The target is an NTF2 fold immunity protein domain-containing protein from Flavobacterium, and the sequence shown may be only one domain of it.

Target: MKYTYDTPEEAVASLEKAYSNEDINAIILCKDFIEEAKFILEQTVEAYNLENIELIEETAKALESSLVLTLQENGFPNFKNLKSEIFNLQRFKDNIYVVDERVTYPDNTIYETRIFLSFKNGVWKVALVEE

Starting binder, a nanobody, with both chains numbered sequentially from the first residue shown: QVQLQESGGGLVQAGGSLRLSCAAAGRTSTVVNFGWFRQAPGKEREFVGTMINISGSTYYADSVKGRFIISRDNAKNTVYLQMNSLKPEDTAVYYCAALGATVGNLGWYFYWGQGTQVTVSS

Every structure here, and every rise, fall or tie in affinity, is a computed estimate rather than a measurement.

With T30S/Y59N/W108M introduced into the starting binder, the first parent, the predicted affinity for the target falls sharply. The parent stays as it is. In the parent, T30 in CDR1 makes a hydrogen bond to the target's S66 through its backbone and lies against the target's L69. Y59 in CDR2 rests on the target's N52, E54 and L55, and W108 in CDR3 covers the target's I40. The model cannot place this variant reliably, so its new contacts are unknown. One plausible reason for the drop is that Y59N and W108M each remove an aromatic ring from the interface, but the three replacements are not separated.

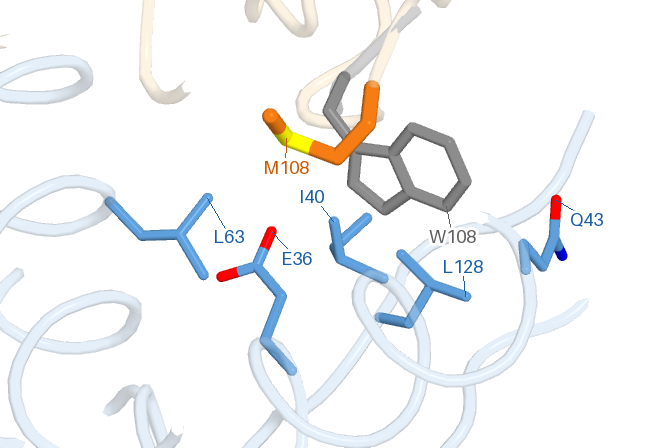
Close-up of W108M, with the old side chain in gray, the new one in orange and the target's E36, I40, Q43, L63 and L128 in blue. In every panel, a dashed line is a polar contact in that particular model; a bond that most other predictions lack is treated as absent in the text.

Here T30F/Y59H is examined. Binding to the target is predicted to be diminished by it, so the parent is kept. F30 now touches the target's T70, and the backbone hydrogen bond to S66 and the contact with L69 are both gone. H59 keeps E54 and L55 of the target, gives up N52 and gains a hydrogen bond to E58, while the binder's S55 loses its own hydrogen bond to that same E58. Elsewhere the binder's N33 picks up a hydrogen bond to the target's T59. Phenylalanine is much larger than threonine and may not fit the space T30 occupies, though Y59H could share the blame.

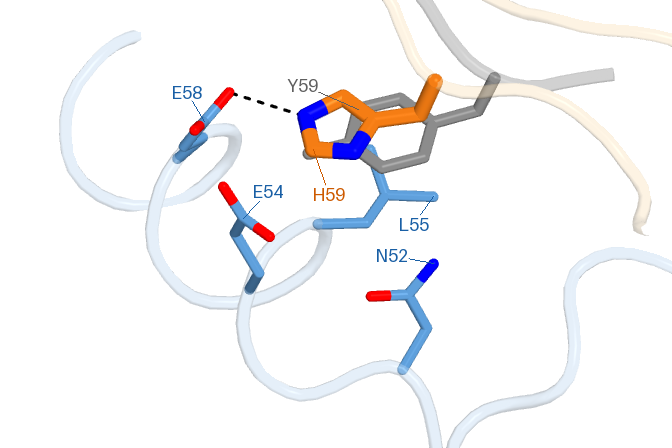
Close-up of Y59H beside the target's N52, E54, L55 and E58.

My guess is that T30L/L106W/F110T weakens binding, since the model ranks this variant below the parent, which remains in place. L30 shifts to the target's T70, again without the S66 hydrogen bond or the L69 contact. In CDR3, L106 sits on the target's Y19 and P77; W106 holds on to Y19 but trades P77 for F79 and V129. F110, also in CDR3, spans the target's I40 and T44, whereas T110 reaches only T44, with a hydrogen bond. The smaller, more polar threonine probably covers less of the nonpolar surface than phenylalanine did, but the loss belongs to the group as a whole.

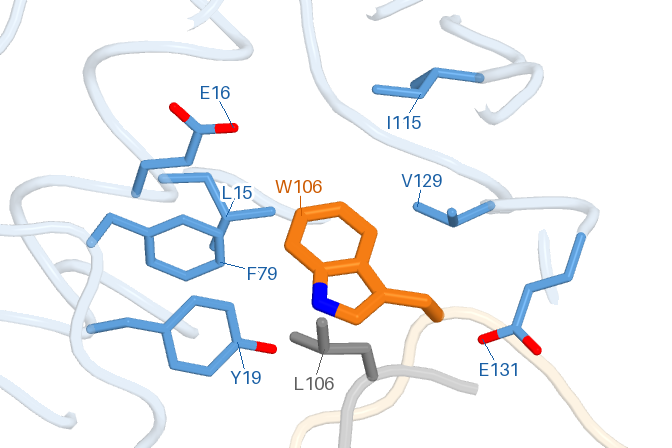
Close-up of L106W beside the target's L15, E16, Y19, F79, I115, V129 and E131.

N105Q/W108M/F110Q appears to impair binding to the target, and by a wide margin in the prediction. The parent is unchanged. All three positions are in CDR3. N105 only grazes the target's T70, while W108 covers I40 and F110 lies against I40 and T44. No dependable pose comes out for the variant, so what the new side chains touch cannot be said. The likely weakness is that two aromatic side chains give way to non-aromatic ones where the target offers a nonpolar isoleucine. The data do not show which replacement matters most.

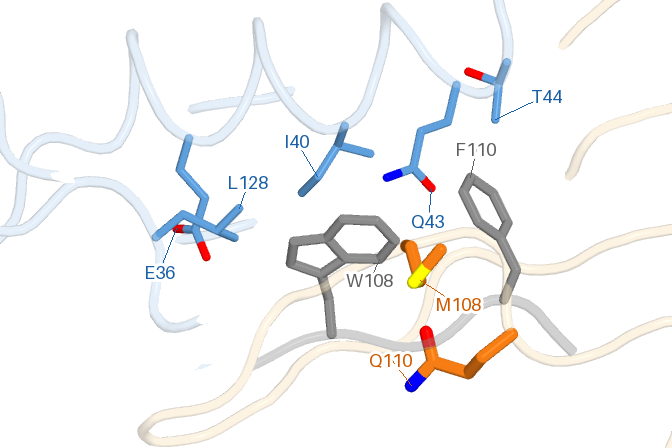
Close-up of W108M and F110Q, laid onto the parent's pose, beside the target's E36, I40, Q43, T44 and L128.

Effect on predicted affinity, S29R: beneficial. The variant becomes the new parent, so R29 is carried forward. S29, in CDR1, makes a hydrogen bond to the target's E73; R29 replaces it with a salt bridge to the same residue. The binder's W108 also gains contact with the target's L67. Because this is a single replacement, the gain can be credited to it, and the simplest explanation is that a positive side chain suits the negative E73 better than a neutral one.

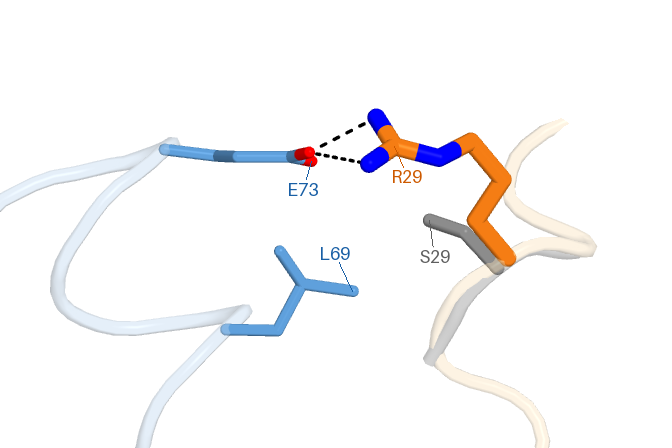
Close-up of S29R beside the target's L69 and E73.

With N105P/G107R introduced, the predicted affinity of the binder for the target holds steady. The parent, with R29, is retained. N105 rests on the target's T70 in this parent, and P105 merely brushes P77 instead. G107, further along CDR3, has no lasting contact with the target, while R107 reaches E131. The attraction between a positive arginine and a negative glutamate may make up for what is lost at 105, although the pair is not split to test this.

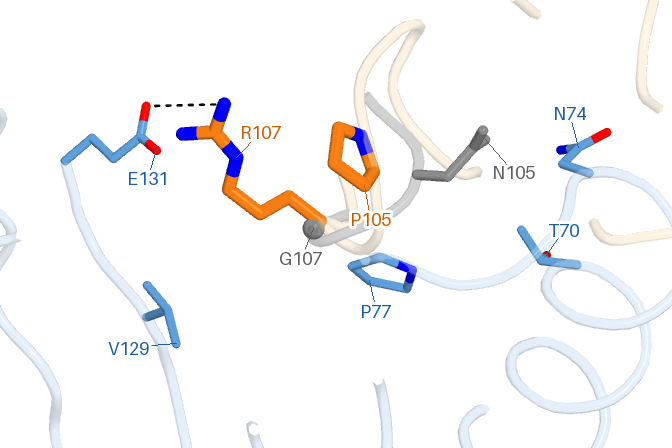
Close-up of N105P and G107R beside the target's T70, N74, P77, V129 and E131.

Here V31P/I52L is examined. Predicted binding to the target is greatly diminished by it, and neither replacement is kept. V31, in CDR1, just grazes the target's S66, and I52, in CDR2, lies against E58. The variant has no pose that can be trusted, so its contacts offer no explanation. Proline stiffens the backbone and may disturb the CDR1 loop, whereas leucine is close to isoleucine in size and polarity. That makes V31P the more obvious suspect, but not a proven one.

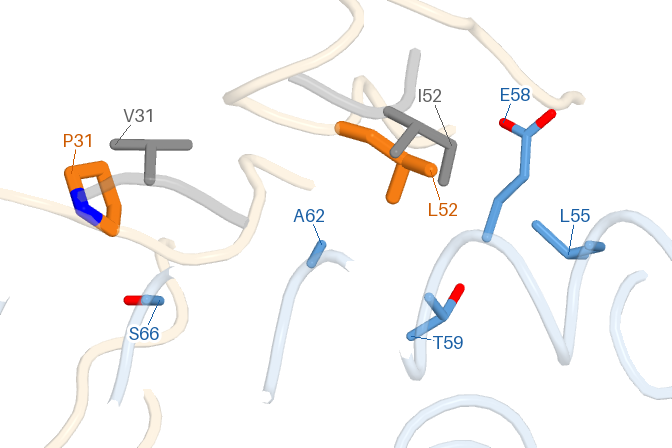
Close-up of I52L and V31P beside the target's L55, E58, T59, A62 and S66.

My guess is that R29Y/V32I strongly weakens binding, because the variant ranks far below the parent. R29 and V32 therefore stay. Both are in CDR1: R29 holds its salt bridge with the target's E73, and V32 sits on A62 and L63. The model is not sure where the variant docks. Tyrosine has no positive charge with which to answer E73, which may explain much of the loss. V32I adds only a little bulk, but its share is unknown.

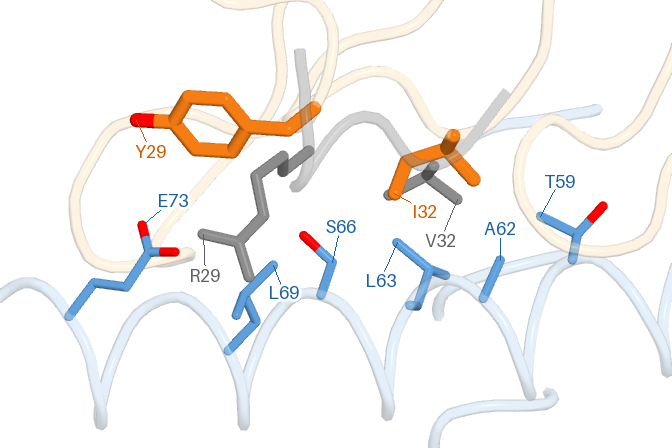
Close-up of V32I and R29Y beside the target's T59, A62, L63, S66, L69 and E73.

S55Y/S57R appears to impair binding to the target severely, as far as the model can tell, and the parent is kept. In CDR2, S55 makes a hydrogen bond to the target's E58; Y55 loses it and leans on K61. S57 scarcely meets E58, while R57 forms a salt bridge with E54. Even so, contacts disappear elsewhere: the binder's R27 loses a hydrogen bond to N74, N105 leaves T70 and W108 leaves L67. Tyrosine is far bulkier than serine and may push the loop away from its earlier fit, a cost the new salt bridge does not repay.

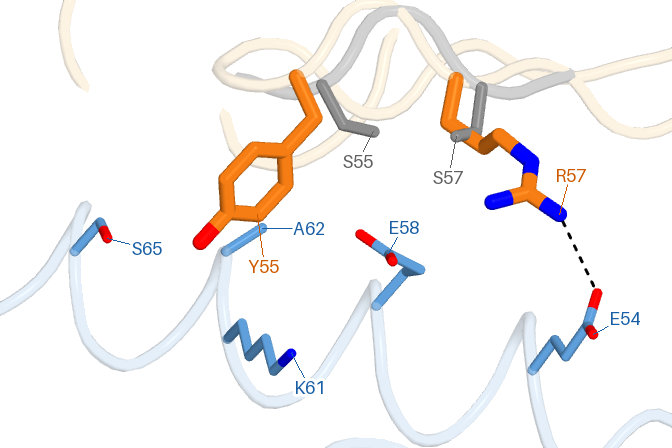
Close-up of S55Y and S57R beside the target's E54, E58, K61, A62 and S65.

Effect on predicted affinity, G104E/Y109K: beneficial. Both replacements are carried into the new parent. Yet neither CDR3 position has a steady contact with the target, before or after. The changes appear at neighbors: the binder's I54 gains the target's S65, V103 gains N74 and L106 gains L67, while N105 loses T70 and W108 loses L67. These mixed shifts do not clearly explain the improvement, and the two replacements are not tested apart.

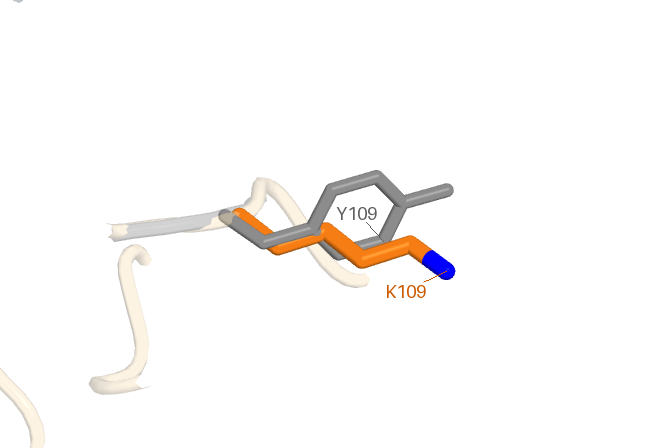
Close-up of Y109K, with no target residue close enough to be drawn.

With G100D/A101L/G107L introduced, the predicted affinity of the binder for the target rises. All three CDR3 replacements join the parent. D100 does little more than graze the target's S66, where G100 had no steady contact. A101 only skims S66 and T70, but L101 sits firmly on L67 and T70. G107 touches nothing lasting, and L107 reaches V129 and E131. The binder's W108 also gains E36, R27 moves its hydrogen bond from N74 to T70, and L106 gives up L67 and L71. The larger nonpolar side chains at 101 and 107 probably bury more surface, though the gain cannot be divided among the three.

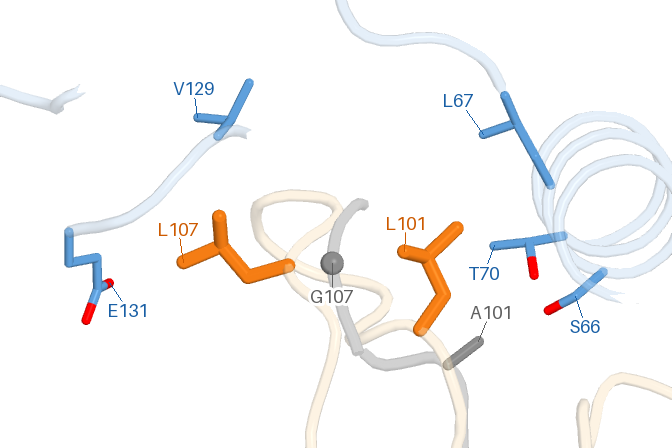
Close-up of A101L and G107L beside the target's S66, L67, T70, V129 and E131.

Here I54T/S57L/Y59R is examined. Predicted binding to the target is essentially unaffected by it, so the parent stands. All three positions are in CDR2. I54 covers the target's K61, A62 and S65, of which T54 just skims A62 and S65. L57 lies on E54, L55 and E58, where S57 hardly met E58. Y59 rests on N52, E54 and L55; R59 touches Y48 and L55 and forms a salt bridge with E54. The binder's S55 loses its hydrogen bond to E58. Arginine's charge opposite E54 may help to balance the weaker contact at 54.

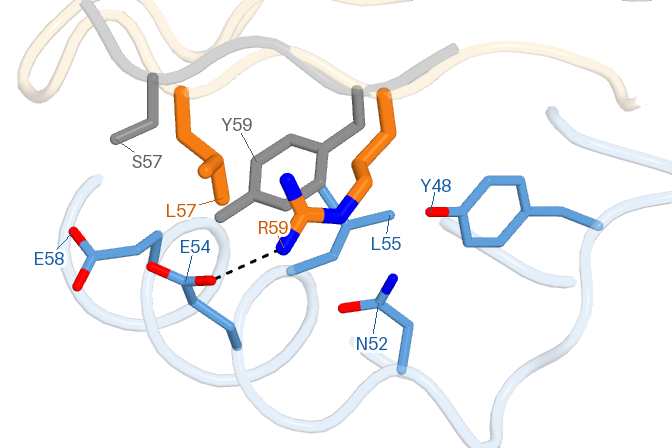
Close-up of Y59R and S57L beside the target's Y48, N52, E54, L55 and E58.

My guess is that V32I/L101P/L106R weakens binding a great deal, given how far the variant's rank drops. The parent is retained. I32 keeps V32's contacts with the target's A62 and L63 and adds S66. P101, however, leaves L67 and T70 for S66, and R106 barely reaches Y19 and loses P77. The binder's W108 also loses its hydrogen bond to E36. A charged arginine is a poor match for the largely nonpolar surroundings of L106, which may be one cause among several.

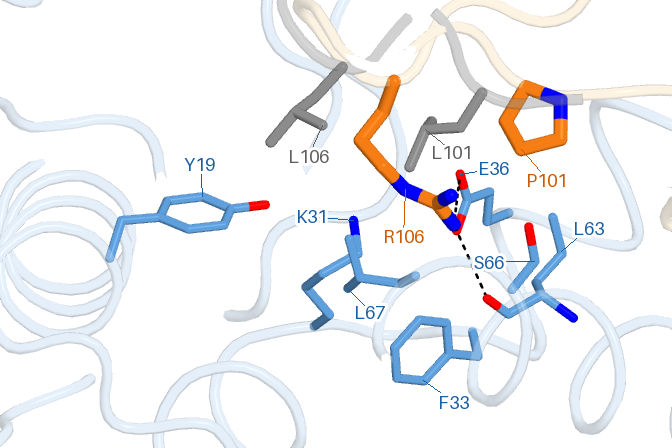
Close-up of L106R and L101P beside the target's Y19, K31, F33, E36, L63, S66 and L67.

V103T appears to have no real effect on predicted binding to the target, and the parent keeps V103. This CDR3 residue lies against the target's N74, and so does its replacement. Valine and threonine are nearly the same size, which fits both the unchanged contact and the unchanged ranking.

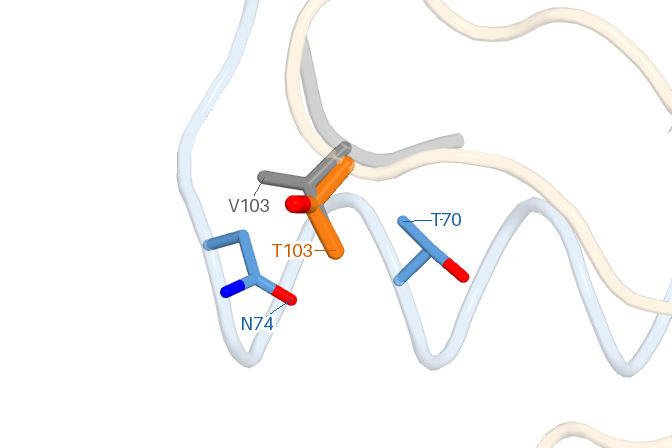
Close-up of V103T beside the target's T70 and N74.

Effect on affinity, N105W: none expected. The parent keeps N105. In this parent the CDR3 asparagine makes a hydrogen bond to the target's E131; W105 gives that up and stacks its bulk against the target's Y111. Contact between two aromatic side chains may roughly offset the lost polar one.

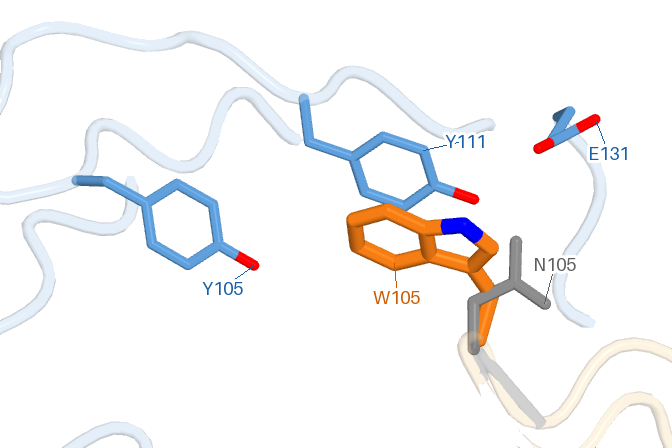
Close-up of N105W beside the target's Y105, Y111 and E131.

With R27K/L106R/F110I introduced, the predicted affinity of the binder for the target falls heavily, and the parent is unchanged. R27, in CDR1, gives up its hydrogen bond to the target's T70, and K27 forms a salt bridge with E73 instead. R106 keeps P77 but loses Y19, while I110 still meets T44 as F110 did. The binder's I54 also loses S65, and V103 loses N74. Placing a charge at 106, among mostly nonpolar neighbors, is again a reasonable suspect, but the other two replacements cannot be cleared.

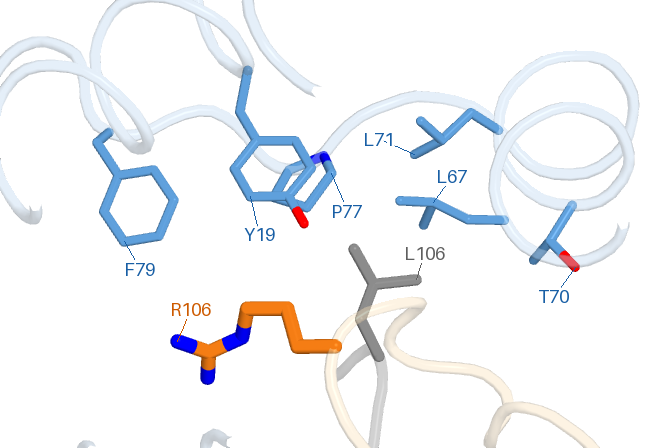
Close-up of L106R beside the target's Y19, L67, T70, L71, P77 and F79.

Here T30V is examined. Predicted binding to the target is diminished by it, and T30 stays. V30 keeps both the backbone hydrogen bond to the target's S66 and the contact with L69, so the contacts do not explain the loss. Valine does lack threonine's hydroxyl group, and that lost polarity may matter in a way the contacts miss.

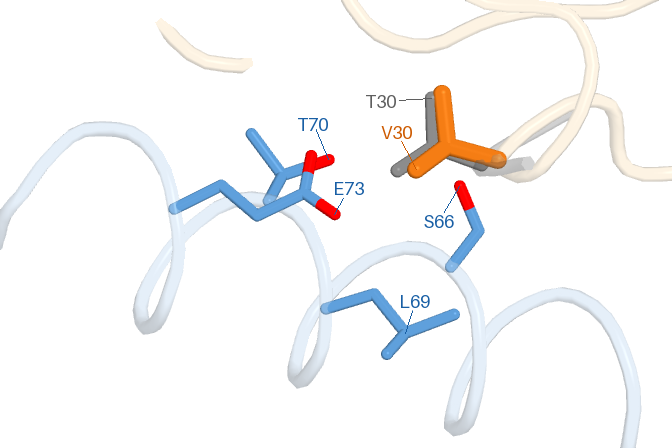
Close-up of T30V beside the target's S66, L69, T70 and E73.

The best design is thus the last parent, which carries S29R, G104E, Y109K, G100D, A101L and G107L. It is predicted to bind far better than the starting binder, and its modelled interface is a confident one.

Final design: QVQLQESGGGLVQAGGSLRLSCAAAGRTRTVVNFGWFRQAPGKEREFVGTMINISGSTYYADSVKGRFIISRDNAKNTVYLQMNSLKPEDTAVYYCAALDLTVENLLWKFYWGQGTQVTVSS

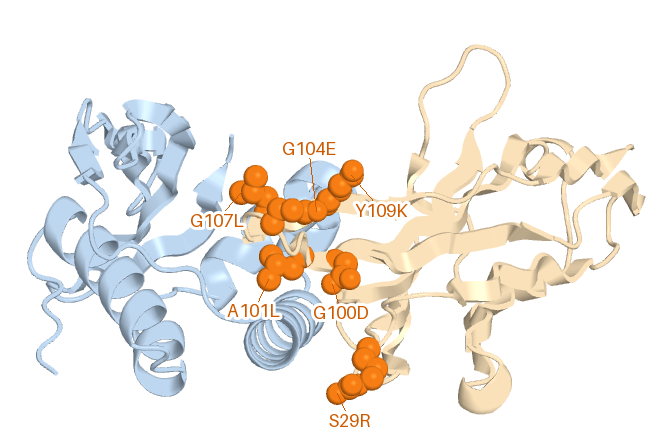
The whole final complex, with the target in pale blue, the binder in pale orange and the side chains that differ from the start as orange spheres.

What the predictions favor for this target is a binder that meets its acidic residues with suitable polar or positive groups and covers its nonpolar helical surface with well-sized side chains. Position 29 has the clearest lesson: arginine opposite the target's E73 helps on its own, and the variant that swaps it for tyrosine, alongside V32I, does much worse. Position 30 favors threonine. Valine alone is worse there, and serine, phenylalanine and leucine all appear in losing groups.

In CDR3, W108 and F110 are best left as aromatic side chains near the target's I40 and T44, since every variant that replaces either one loses, though always in company. Leucine suits position 106, beside Y19 and P77; tryptophan and especially arginine occur there only in losing groups. Leucine at 101 and 107 belongs to a winning group and adds nonpolar contact, while proline at 101 sits in a losing one. Positions 103 and 105 are more forgiving, as V103T and N105W each leave the prediction level. The gain with E104 and K109 is worth keeping, but contacts do not explain it.

In CDR2, a small serine at 55 can reach E58, and the variant with tyrosine there fares badly. Position 59 seems to accept arginine near E54 within a neutral group, while asparagine and histidine appear only in losing ones. What to avoid, then, is bulk at 30 or 55, charge at 106 and the loss of aromatic cover at 108 and 110. A new salt bridge is no guarantee either: those formed by R57 and K27 both come with large predicted losses.